# Mutating an antibody against a Parafilimonas response regulator

The target is a response regulator receiver domain-containing protein from Parafilimonas: MKKVLLIDDDEEDQEFFIEQLLEYKSSLQVISAYDGEEGLKLIHSIKPKWVFLDVNLPRINGLKLLESIKEFLQAENISVYMYSTNAGLQNKKQASELGAKHYFQKPESIPELRSIFKKAFGE

Starting antibody Fv (each chain numbered sequentially; heavy H:, light L:, target residues unprefixed): VH: EVQLQQSGVELVRAGSSVKMSCKASGYTFTSYPMNWVKQRPGQGLEWIGYNNISKGTTTYNEKFKGKTTLTVDKSSNTAYMQLRSLTSEDSAVYFCARDNGRYPRGVLDYWGQGTTLTVSS VL: DIQMTQIPSSLSASLGDRVSISCRASQDVDNLLNWYQQKPDGTIKLLIYFFKVLYSGVPSRFSGSGSGTDYSLTISNLEQEDIATYFCQQVYSSPWTFGGGTKLEIK

In silico complex, binder last:
């Protein structure tokens, strides 16, 4: 079963994402992390196929986290998507330079979230 | 400090029902699902099911459907498990255990002390 | 249901030893495997989740390894307080299932 890791400290965002992802494709295994340190440990322990990474995390900026593991992500063929309320051009540029496959602004509706899943997982 | 305080030893007759309790303290009761686990003497652990307290839903191990009813009382931070139509196979120690609140479910980070149930004929 | 098999069922070792306990799943559990410690008084604590992540407050002499169907819990530098029964658990697929346990005694 292919694994999706969501790294986000916001409980409501976690629940919204996870509930909709499991309805979208029930064959996926969803794993949650509520801060960057836990997220790093899980990236190494479970080697997810996809990571959705919030920029705003306690103690560790998500772009800094991405920078620290970009070589590991490439070696393990792990796709990282930024998933953040902060969608400024500077963050988008930095994320792309660090190897993120896409920068998503957190959606406010189910159709928007479903569109994100279609883009991330293909088809 | 997270604590799960379970009700005391139960000695009951075969064919009857029993309801045991698990009182939670030291955390936000509704934010963490509550699980129940059975341990028979000399045997391993069996997961019974859990209440998703915030959603008001219950998930059962199929083996225990019809045998058990899992409920919660949010006002008293207490979870309950009722066992029906008791037989000697139901004699065991029953634990409540807090889910750590993450996905996947089933990572049990705090456990109650256990309630011993003995079913007599 | 995924069957979890622990080997050995019991183990005797000396203080300061390094021991390993094996857990085998009937199918791939994709590193979604936890370890619990049950003390002789019956109390249970989480040690490791997701095969190698140490739970908060657990001594670093505990470690986890493995992949796929085969996992191990290793205890280095055994201490008296490590006398317990150890259980693995998979959380890959409901129902979540546990191994039969490994009872650790210290000579």
């Amino acid at each position: 079963m292919k694994k999706v890791l969501l790294i986000d400290d916001d409980e409501e965002d976690q629940e919204f994402f996870i509930e909709q992802l499991l309805e979208y494709k029930s064959s996926l295994q969803v794993i949650s992390a509520y801060d960057g340190e836990e997220g790093l440990k899980l990236i190494h322990s479970i080697k997810p196929k996809w990571v959705f990474l919030d920029v705003n995390l306690p103690r560790i900026n998500g772009l800094k986290l991405l920078e620290s593991i970009k070589e590991f992500l490439q070696a393990e063929n792990i796709s990282v998507y930024m998933y953040s309320t902060n969608a400024g051009l500077q963050n988008k540029k930095q994320a792309s330079e660090l190897g993120a496959k896409h920068y998503f602004q957190k959606p406010e509706s189910i159709p928007e979230l479903r569109s994100i899943f279609k883009k991330a997982f293909g088809e | 400090e997270v604590q799960l305080q379970q009700s005391g030893v139960e000695l009951v007759r075969a064919g009857s029902s029993v309801k045991m309790s698990c009182k939670a303290s030291g955390y936000t009761f509704t934010s963490y699902p509550m699980n129940w686990v059975k341990q028979r003497p000399g045997q391993g652990l069996e997961w019974i099911g859990y209440n998703n307290i915030s959603k008001g839903t219950t998930t059962y191990n199929e083996k225990f459907k019809g045998k058990t009813t899992l409920t919660v009382d949010k006002s008293s931070n207490t979870a309950y498990m009722q066992l029906r139509s008791l037989t000697s196979e139901d004699s065991a120690v029953y634990f409540c255990a807090r889910d750590n609140g993450r996905y996947p479910r089933g990572v049990l980070d705090y456990w109650g002390q256990g309630t011993t149930l003995t079913v007599s004929s | 249901d995924i069957q979890m098999t622990q080997i050995p069922s019991s183990l005797s070792a000396s203080l300061g030893d390094r021991v390993s306990i094996s857990c085998r799943a009937s199918q791939d559990v994709d590193n979604l495997l936890n370890w619990y410690q049950q003390k002789p008084d019956g109390t249970i604590k989480l040690l490791i989740y997701f095969f190698k992540v140490l739970y908060s407050g657990v001594p670093s002499r505990f470690s986890g390894s493995g992949s796929g169907t085969d996992y191990s819990l290793t205890i280095s530098n055994l201490e008296q307080e490590d006398i317990a029964t150890y259980f693995c658990q998979q959380v890959y697929s409901s129902p979540w299932t546990f191994g039969g346990g490994t009872k650790l005694e210290i000579k």

None of these binders has been made or assayed; structures and outcomes alike are computed.

## Mutant 1

H:Tyr103 contacts Glu15, Ile18 and Ser32; L:Phe51 and L:Lys52 touch Ser45. Are H:tyrosine 103 to serine, L:phenylalanine 51 to leucine and L:lysine 52 to arginine a help or a hindrance?

Prediction: A help; this becomes the incumbent, the base for further mutants until beaten. H:Ser103 trades the Glu15 hydrogen bond for one to Val30's backbone, perhaps fitting that strand better. Both light-chain replacements still touch Ser45, and L:Tyr49 gains a hydrogen bond to Glu38.

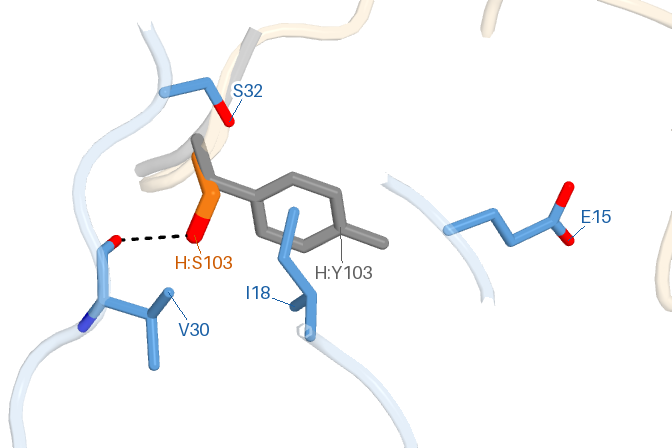
H:tyrosine 103 (gray) to serine (orange), with target Glu15, Ile18, Val30 and Ser32 (blue). The close-ups each come from a single predicted structure, whose polar contacts are dashed; the text follows the consensus of the predictions, so the two can differ.

## Mutant 2

H:Ser103 hydrogen-bonds to Val30 and Ser32, L:Phe50 covers Ile31 and Leu42, and L:Leu51 touches Ser45. What would you anticipate from H:serine 103 to alanine, L:phenylalanine 50 to tryptophan and L:leucine 51 to tyrosine?

Prediction: A steep decline, with no reliable binding arrangement. Losing the hydroxyl or enlarging the light-chain side chains may spoil the fit.

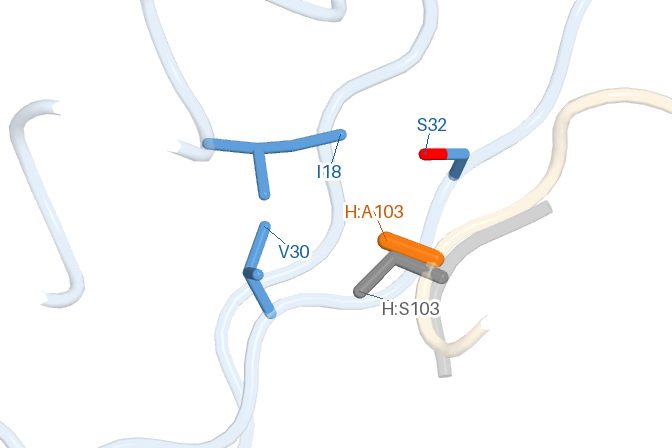
H:serine 103 to alanine, beside Val30 and Ser32.

## Mutant 3

H:Lys55 salt-bridges Glu19; L:Leu51 and L:Arg52 touch Ser45. Do H:lysine 55 to arginine, L:leucine 51 to proline and L:arginine 52 to lysine make a better or worse binder?

Prediction: A worse binder. The salt bridge survives and L:Lys52's backbone bonds to Ser45, but L:Asn31, L:Leu32 and L:Tyr92 lose contacts. Proline, only grazing Ser45, may distort its loop.

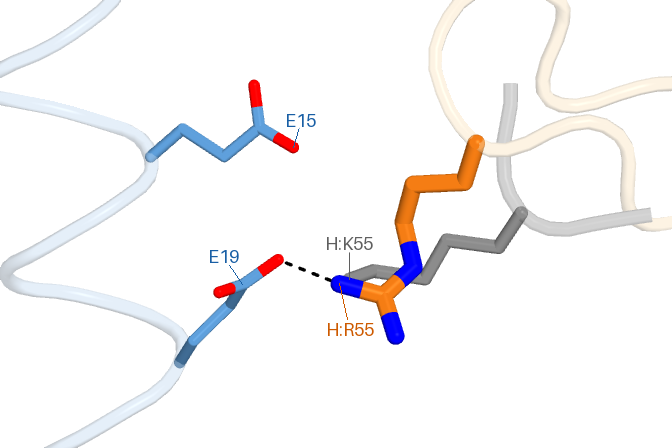
H:lysine 55 to arginine, beside Glu15 and Glu19.

## Mutant 4

L:Asp30 salt-bridges Lys3, framework L:Tyr49 bonds to Glu38, and L:Leu51 touches Ser45. Would L:aspartate 30 to lysine, L:tyrosine 49 to leucine and L:leucine 51 to phenylalanine loosen the grip?

Prediction: Yes, greatly. No convincing complex emerges. The new lysine may repel Lys3, and leucine lacks tyrosine's hydroxyl.

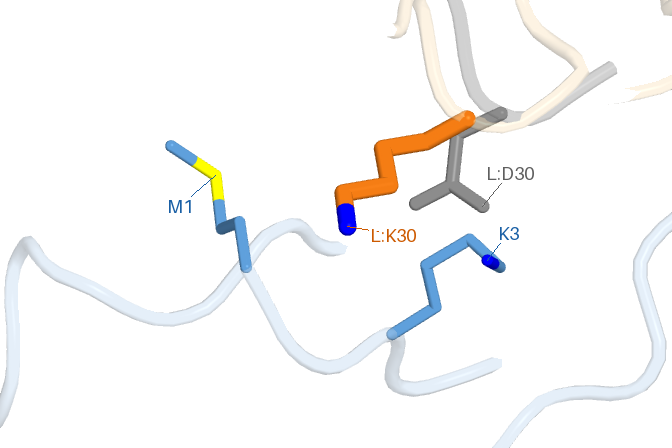
L:aspartate 30 to lysine, beside Met1 and Lys3.

## Mutant 5

H:Arg102 salt-bridges Glu38, H:Ser103 bonds to Val30, and L:Phe50 covers Ile31. What is your verdict on H:arginine 102 to methionine, H:serine 103 to leucine and L:phenylalanine 50 to histidine?

Prediction: A major hindrance, leaving placement uncertain. Leucine cannot supply serine's side-chain hydrogen bond, and histidine may be too polar for its patch.

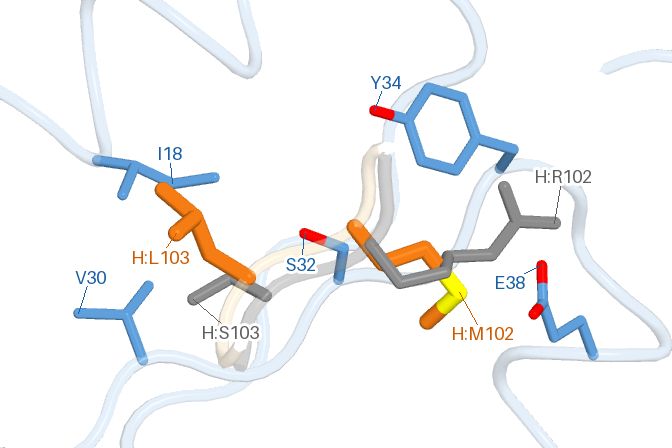
H:serine 103 to leucine and H:arginine 102 to methionine, overlaid on the incumbent's pose near Val30 and Glu38.

## Mutant 6

H:Arg102 pairs with Glu38, L:Leu51 touches Ser45, and L:Val53 meets Lys41 and Leu42. What should follow from H:arginine 102 to aspartate, L:leucine 51 to threonine and L:valine 53 to glutamine?

Prediction: A sharp decline, without a dependable structure. Repulsion between aspartate and Glu38 may contribute.

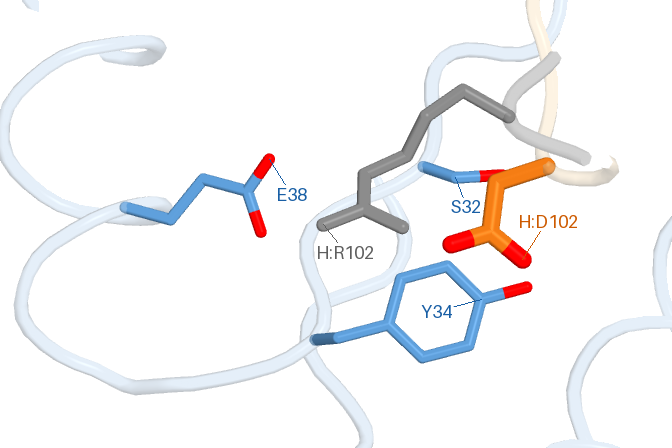
H:arginine 102 to aspartate, overlaid on the incumbent's pose near Tyr34 and Glu38.

## Mutant 7

H:Ser103 touches Ile18, L:Leu32 meets Ile31, and L:Val53 meets Leu42. Is the binder better or worse with H:serine 103 to asparagine, L:leucine 32 to asparagine and L:valine 53 to aspartate?

Prediction: Far worse, and its position is unresolved. These polar replacements probably suit their hydrophobic neighbors poorly.

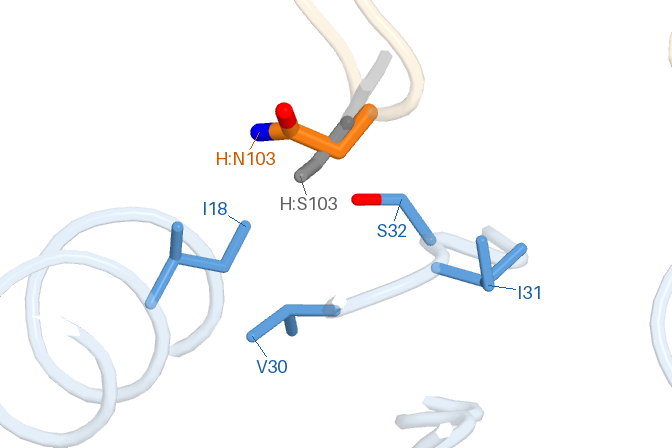
H:serine 103 to asparagine, overlaid on the incumbent's pose near Ile18 and Val30.

## Mutant 8

H:Pro104 rests against Ile31, L:Arg52 against Ser45, and L:Val53 against Lys41 and Leu42. Would H:proline 104 to glutamate, L:arginine 52 to histidine and L:valine 53 to tyrosine weaken the hold?

Prediction: Yes, severely, leaving no trustworthy pose. Charge beside Ile31 or crowding at the helix could be responsible.

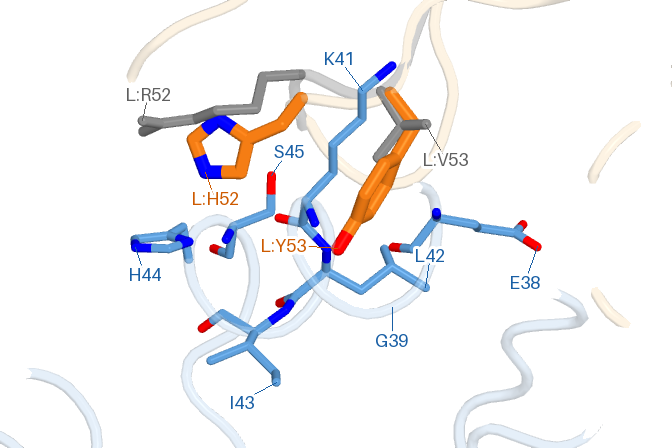
L:valine 53 to tyrosine and L:arginine 52 to histidine, overlaid on the incumbent's pose near Leu42 and Ser45.

## Mutant 9

H:Ser103 bonds to Val30; L:Phe50 and L:Leu51 contact the Ser45 helix. Do H:serine 103 to threonine, L:phenylalanine 50 to proline and L:leucine 51 to serine help or hinder?

Prediction: They hinder greatly, and no clear interface emerges. Threonine keeps a hydroxyl, but proline removes the aromatic ring and may bend the loop.

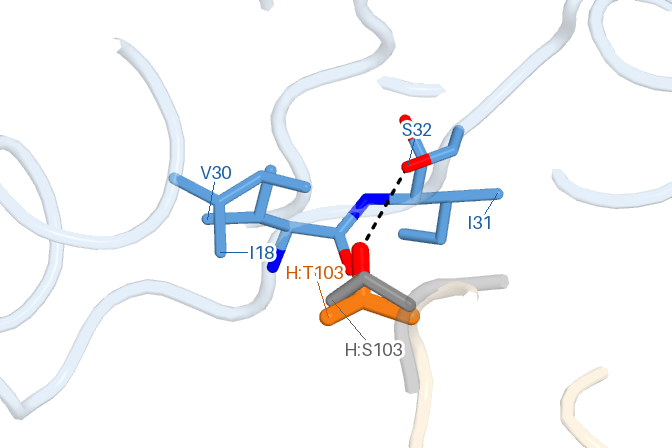
H:serine 103 to threonine, beside Val30 and Ser32.

## Mutant 10

H:Lys55 pairs with Glu19 and H:Arg102 with Glu38; L:Phe50 covers Ile31 and Leu42. What would you expect from H:lysine 55 to tyrosine, H:arginine 102 to threonine and L:phenylalanine 50 to isoleucine?

Prediction: A large decline, with uncertain docking. Shedding positive charge and the ring together may leave too little anchorage.

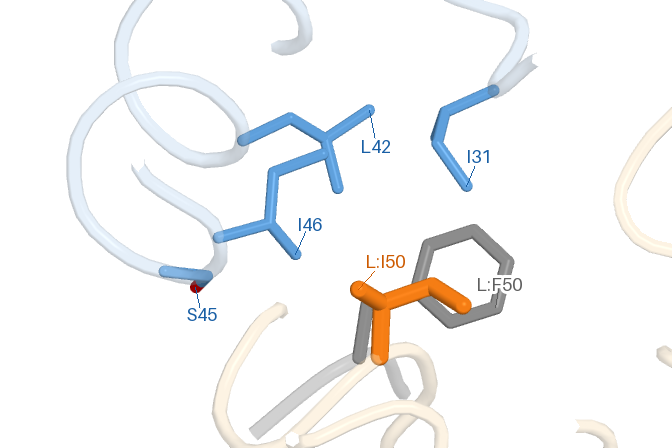
L:phenylalanine 50 to isoleucine, beside Ile31 and Leu42.

## Mutant 11

H:Ile53 has no lasting target partner; H:Lys55 and H:Arg102 pair with Glu19 and Glu38. Do H:isoleucine 53 to proline, H:lysine 55 to phenylalanine and H:arginine 102 to isoleucine yield a better or worse binder?

Prediction: A much worse one, not reliably placed. Lost charge pairing or a reshaped CDR-H2 loop might explain it.

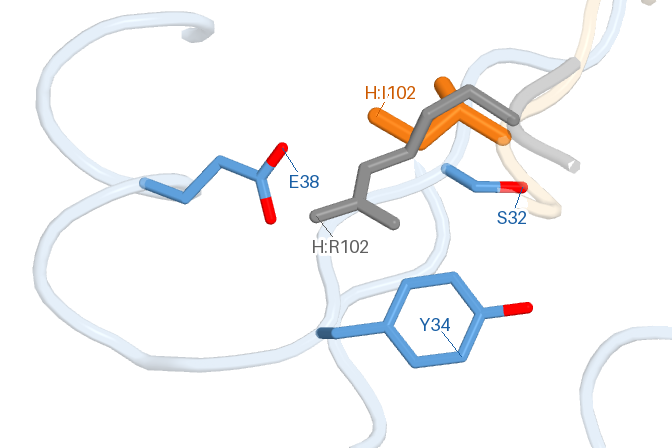
H:arginine 102 to isoleucine, beside Tyr34 and Glu38.

## Mutant 12

H:Tyr32 grazes Glu11, L:Tyr49 bonds to Glu38, and L:Arg52 touches Ser45. Would H:tyrosine 32 to phenylalanine, L:tyrosine 49 to histidine and L:arginine 52 to glutamate cost any grip?

Prediction: No, it stays about the same, and the incumbent remains. L:Glu52 still touches Ser45, while H:Phe32 and L:His49 disengage, suggesting the tyrosines' contacts are dispensable here.

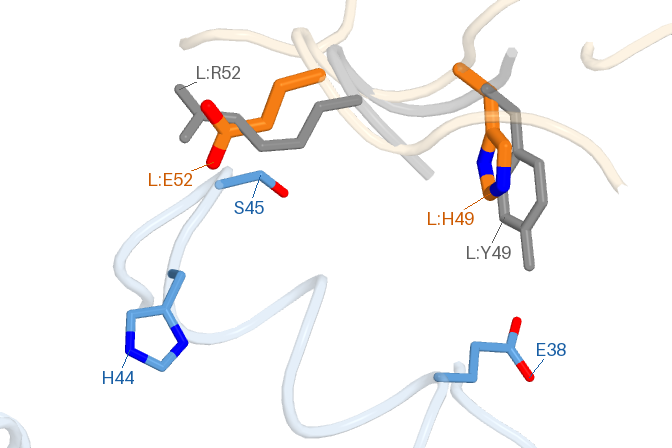
L:arginine 52 to glutamate and L:tyrosine 49 to histidine, beside Glu38 and Ser45.

## Mutant 13

In CDR-H3, H:Gly101 brushes Tyr34, H:Arg102 contacts Ser32, Tyr34 and Glu38, and H:Pro104 meets Ile31. What is your verdict on H:glycine 101 to glutamine, H:arginine 102 to leucine and H:proline 104 to tyrosine?

Prediction: A help, giving a new incumbent. H:Gln101 hydrogen-bonds to Ser32's backbone, H:Leu102 lies against Gln14, Glu15 and Tyr34, and H:Tyr104 skims Leu22. H:Tyr32 and H:Asn100 also gain hydrogen bonds. The loop seemingly resettles, offsetting the loss of the Glu38 salt bridge and H:Ser103's bonds to Ser32.

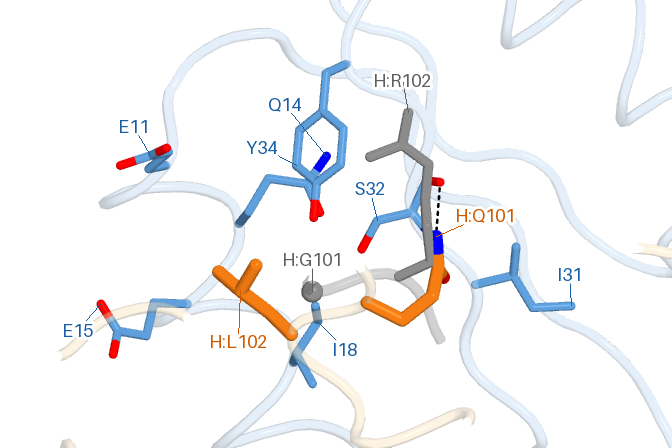
H:arginine 102 to leucine and H:glycine 101 to glutamine near Gln14, Ser32 and Tyr34, with the old binder overlaid on the new pose.

## Mutant 14

H:Lys55 now pairs with Glu23, H:Asn100's backbone bonds to Tyr34, and H:Ser103 bonds to Val30. What would you anticipate from H:lysine 55 to leucine, H:asparagine 100 to arginine and H:serine 103 to tyrosine?

Prediction: A steep decline. H:Leu55 touches Glu19, H:Arg100 adds a Glu38 salt bridge, and H:Tyr103 meets Ile18 and Leu22. These apparently cannot replace the Glu23 and Val30 interactions.

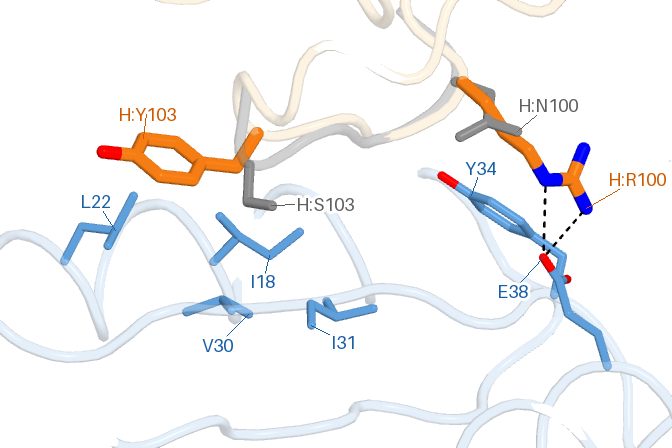
H:serine 103 to tyrosine and H:asparagine 100 to arginine, beside Ile18, Val30 and Glu38.

## Mutant 15

L:Asp30 and L:Leu32 engage Lys3; L:Arg52 contacts His44 and Ser45. Is the binder better or worse with L:aspartate 30 to asparagine, L:leucine 32 to arginine and L:arginine 52 to asparagine?

Prediction: Far worse, with no settled orientation. Lys3 loses its acidic partner and may repel the incoming arginine.

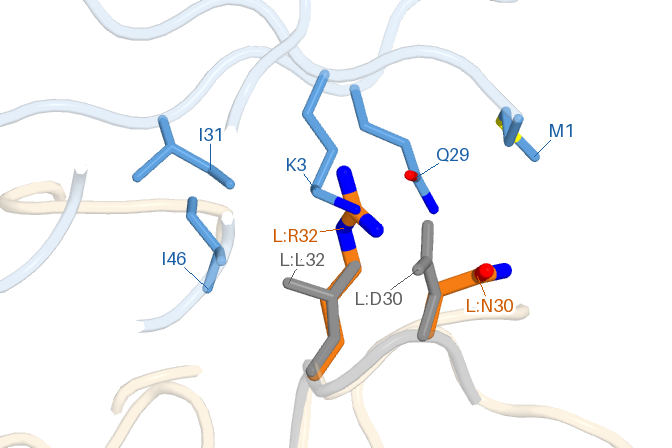
L:leucine 32 to arginine and L:aspartate 30 to asparagine, overlaid on the incumbent's pose near Lys3.

## Mutant 16

H:Tyr32 bonds to Glu11 and H:Gln101 to Ser32; L:Phe50 covers Ile31, Leu42 and Ile46. Would H:tyrosine 32 to histidine, H:glutamine 101 to tyrosine and L:phenylalanine 50 to tyrosine loosen the grip?

Prediction: Yes, greatly. H:His32 releases Glu11, H:Tyr101 bonds to Glu38 instead of Ser32's backbone, and L:Tyr50 misses Ile46. The losses probably outweigh the new bond.

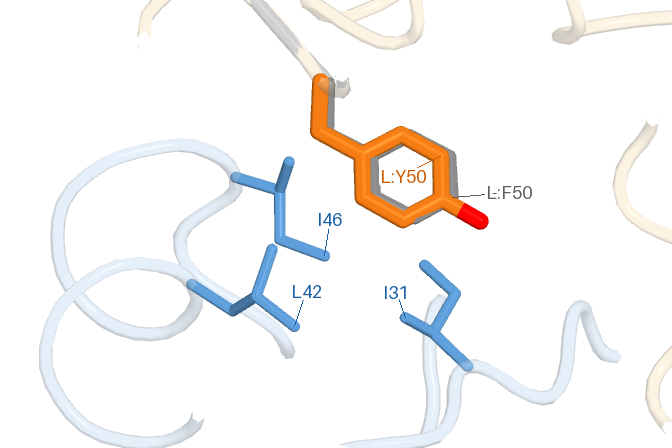
L:phenylalanine 50 to tyrosine, beside Ile31, Leu42 and Ile46.

## Mutant 17

H:Tyr32 contacts Glu11, H:Asn100 bonds to Tyr34, and L:Leu32 touches Lys3. What should follow from H:tyrosine 32 to serine, H:asparagine 100 to aspartate and L:leucine 32 to tryptophan?

Prediction: A large decline, without a credible complex. Serine may not reach Glu11, aspartate may repel Glu38, and tryptophan may crowd Lys3.

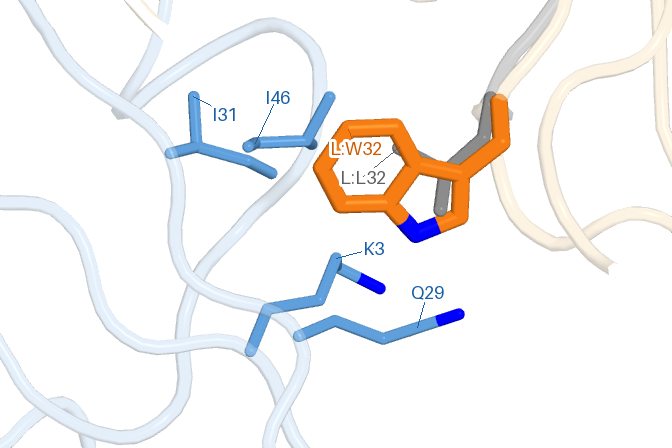
L:leucine 32 to tryptophan, overlaid on the incumbent's pose near Lys3 and Ile31.

## What does this target want?

The best design is mutant 13, which also carries mutant 1's mutations. Its interface is confidently modelled, and it is predicted to bind far better than the start: VH: EVQLQQSGVELVRAGSSVKMSCKASGYTFTSYPMNWVKQRPGQGLEWIGYNNISKGTTTYNEKFKGKTTLTVDKSSNTAYMQLRSLTSEDSAVYFCARDNQLSYRGVLDYWGQGTTLTVSS VL: DIQMTQIPSSLSASLGDRVSISCRASQDVDNLLNWYQQKPDGTIKLLIYFLRVLYSGVPSRFSGSGSGTDYSLTISNLEQEDIATYFCQQVYSSPWTFGGGTKLEIK

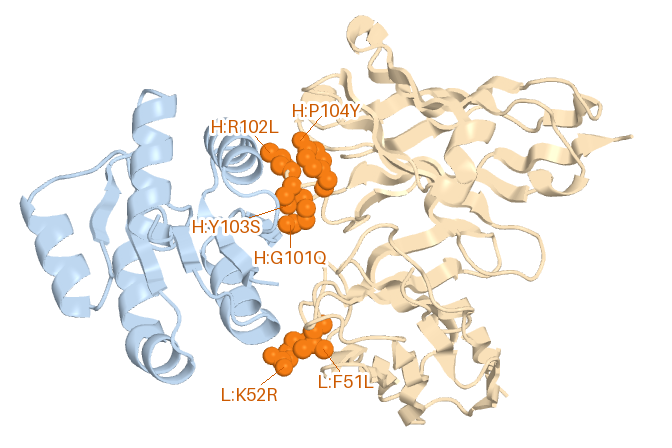
The final complex, with the target pale blue, the binder pale orange and mutated side chains as orange spheres.

Because mutations come in groups, individual preferences are inferred. The predictions favor a CDR-H3 that hydrogen-bonds to the backbone of the Val30–Ser32 strand through H:Gln101 and small H:Ser103, with nonpolar H:Leu102 against Tyr34. They favor hydrophobic cover for Ile31, Leu42 and Ile46, supplied by aromatic L:Phe50 with compact L:Val53 alongside. Around this core, acidic L:Asp30 pairs with Lys3, basic H:Lys55 pairs with Glu23, and H:Tyr32 bonds to Glu11.

The predictions discourage positive charge near Lys3, polar groups on the hydrophobic patch, and proline at L:50 or L:51. Every mutant replacing H:Ser103 or L:Phe50 fares far worse, whereas a salt bridge to Glu38 appears optional.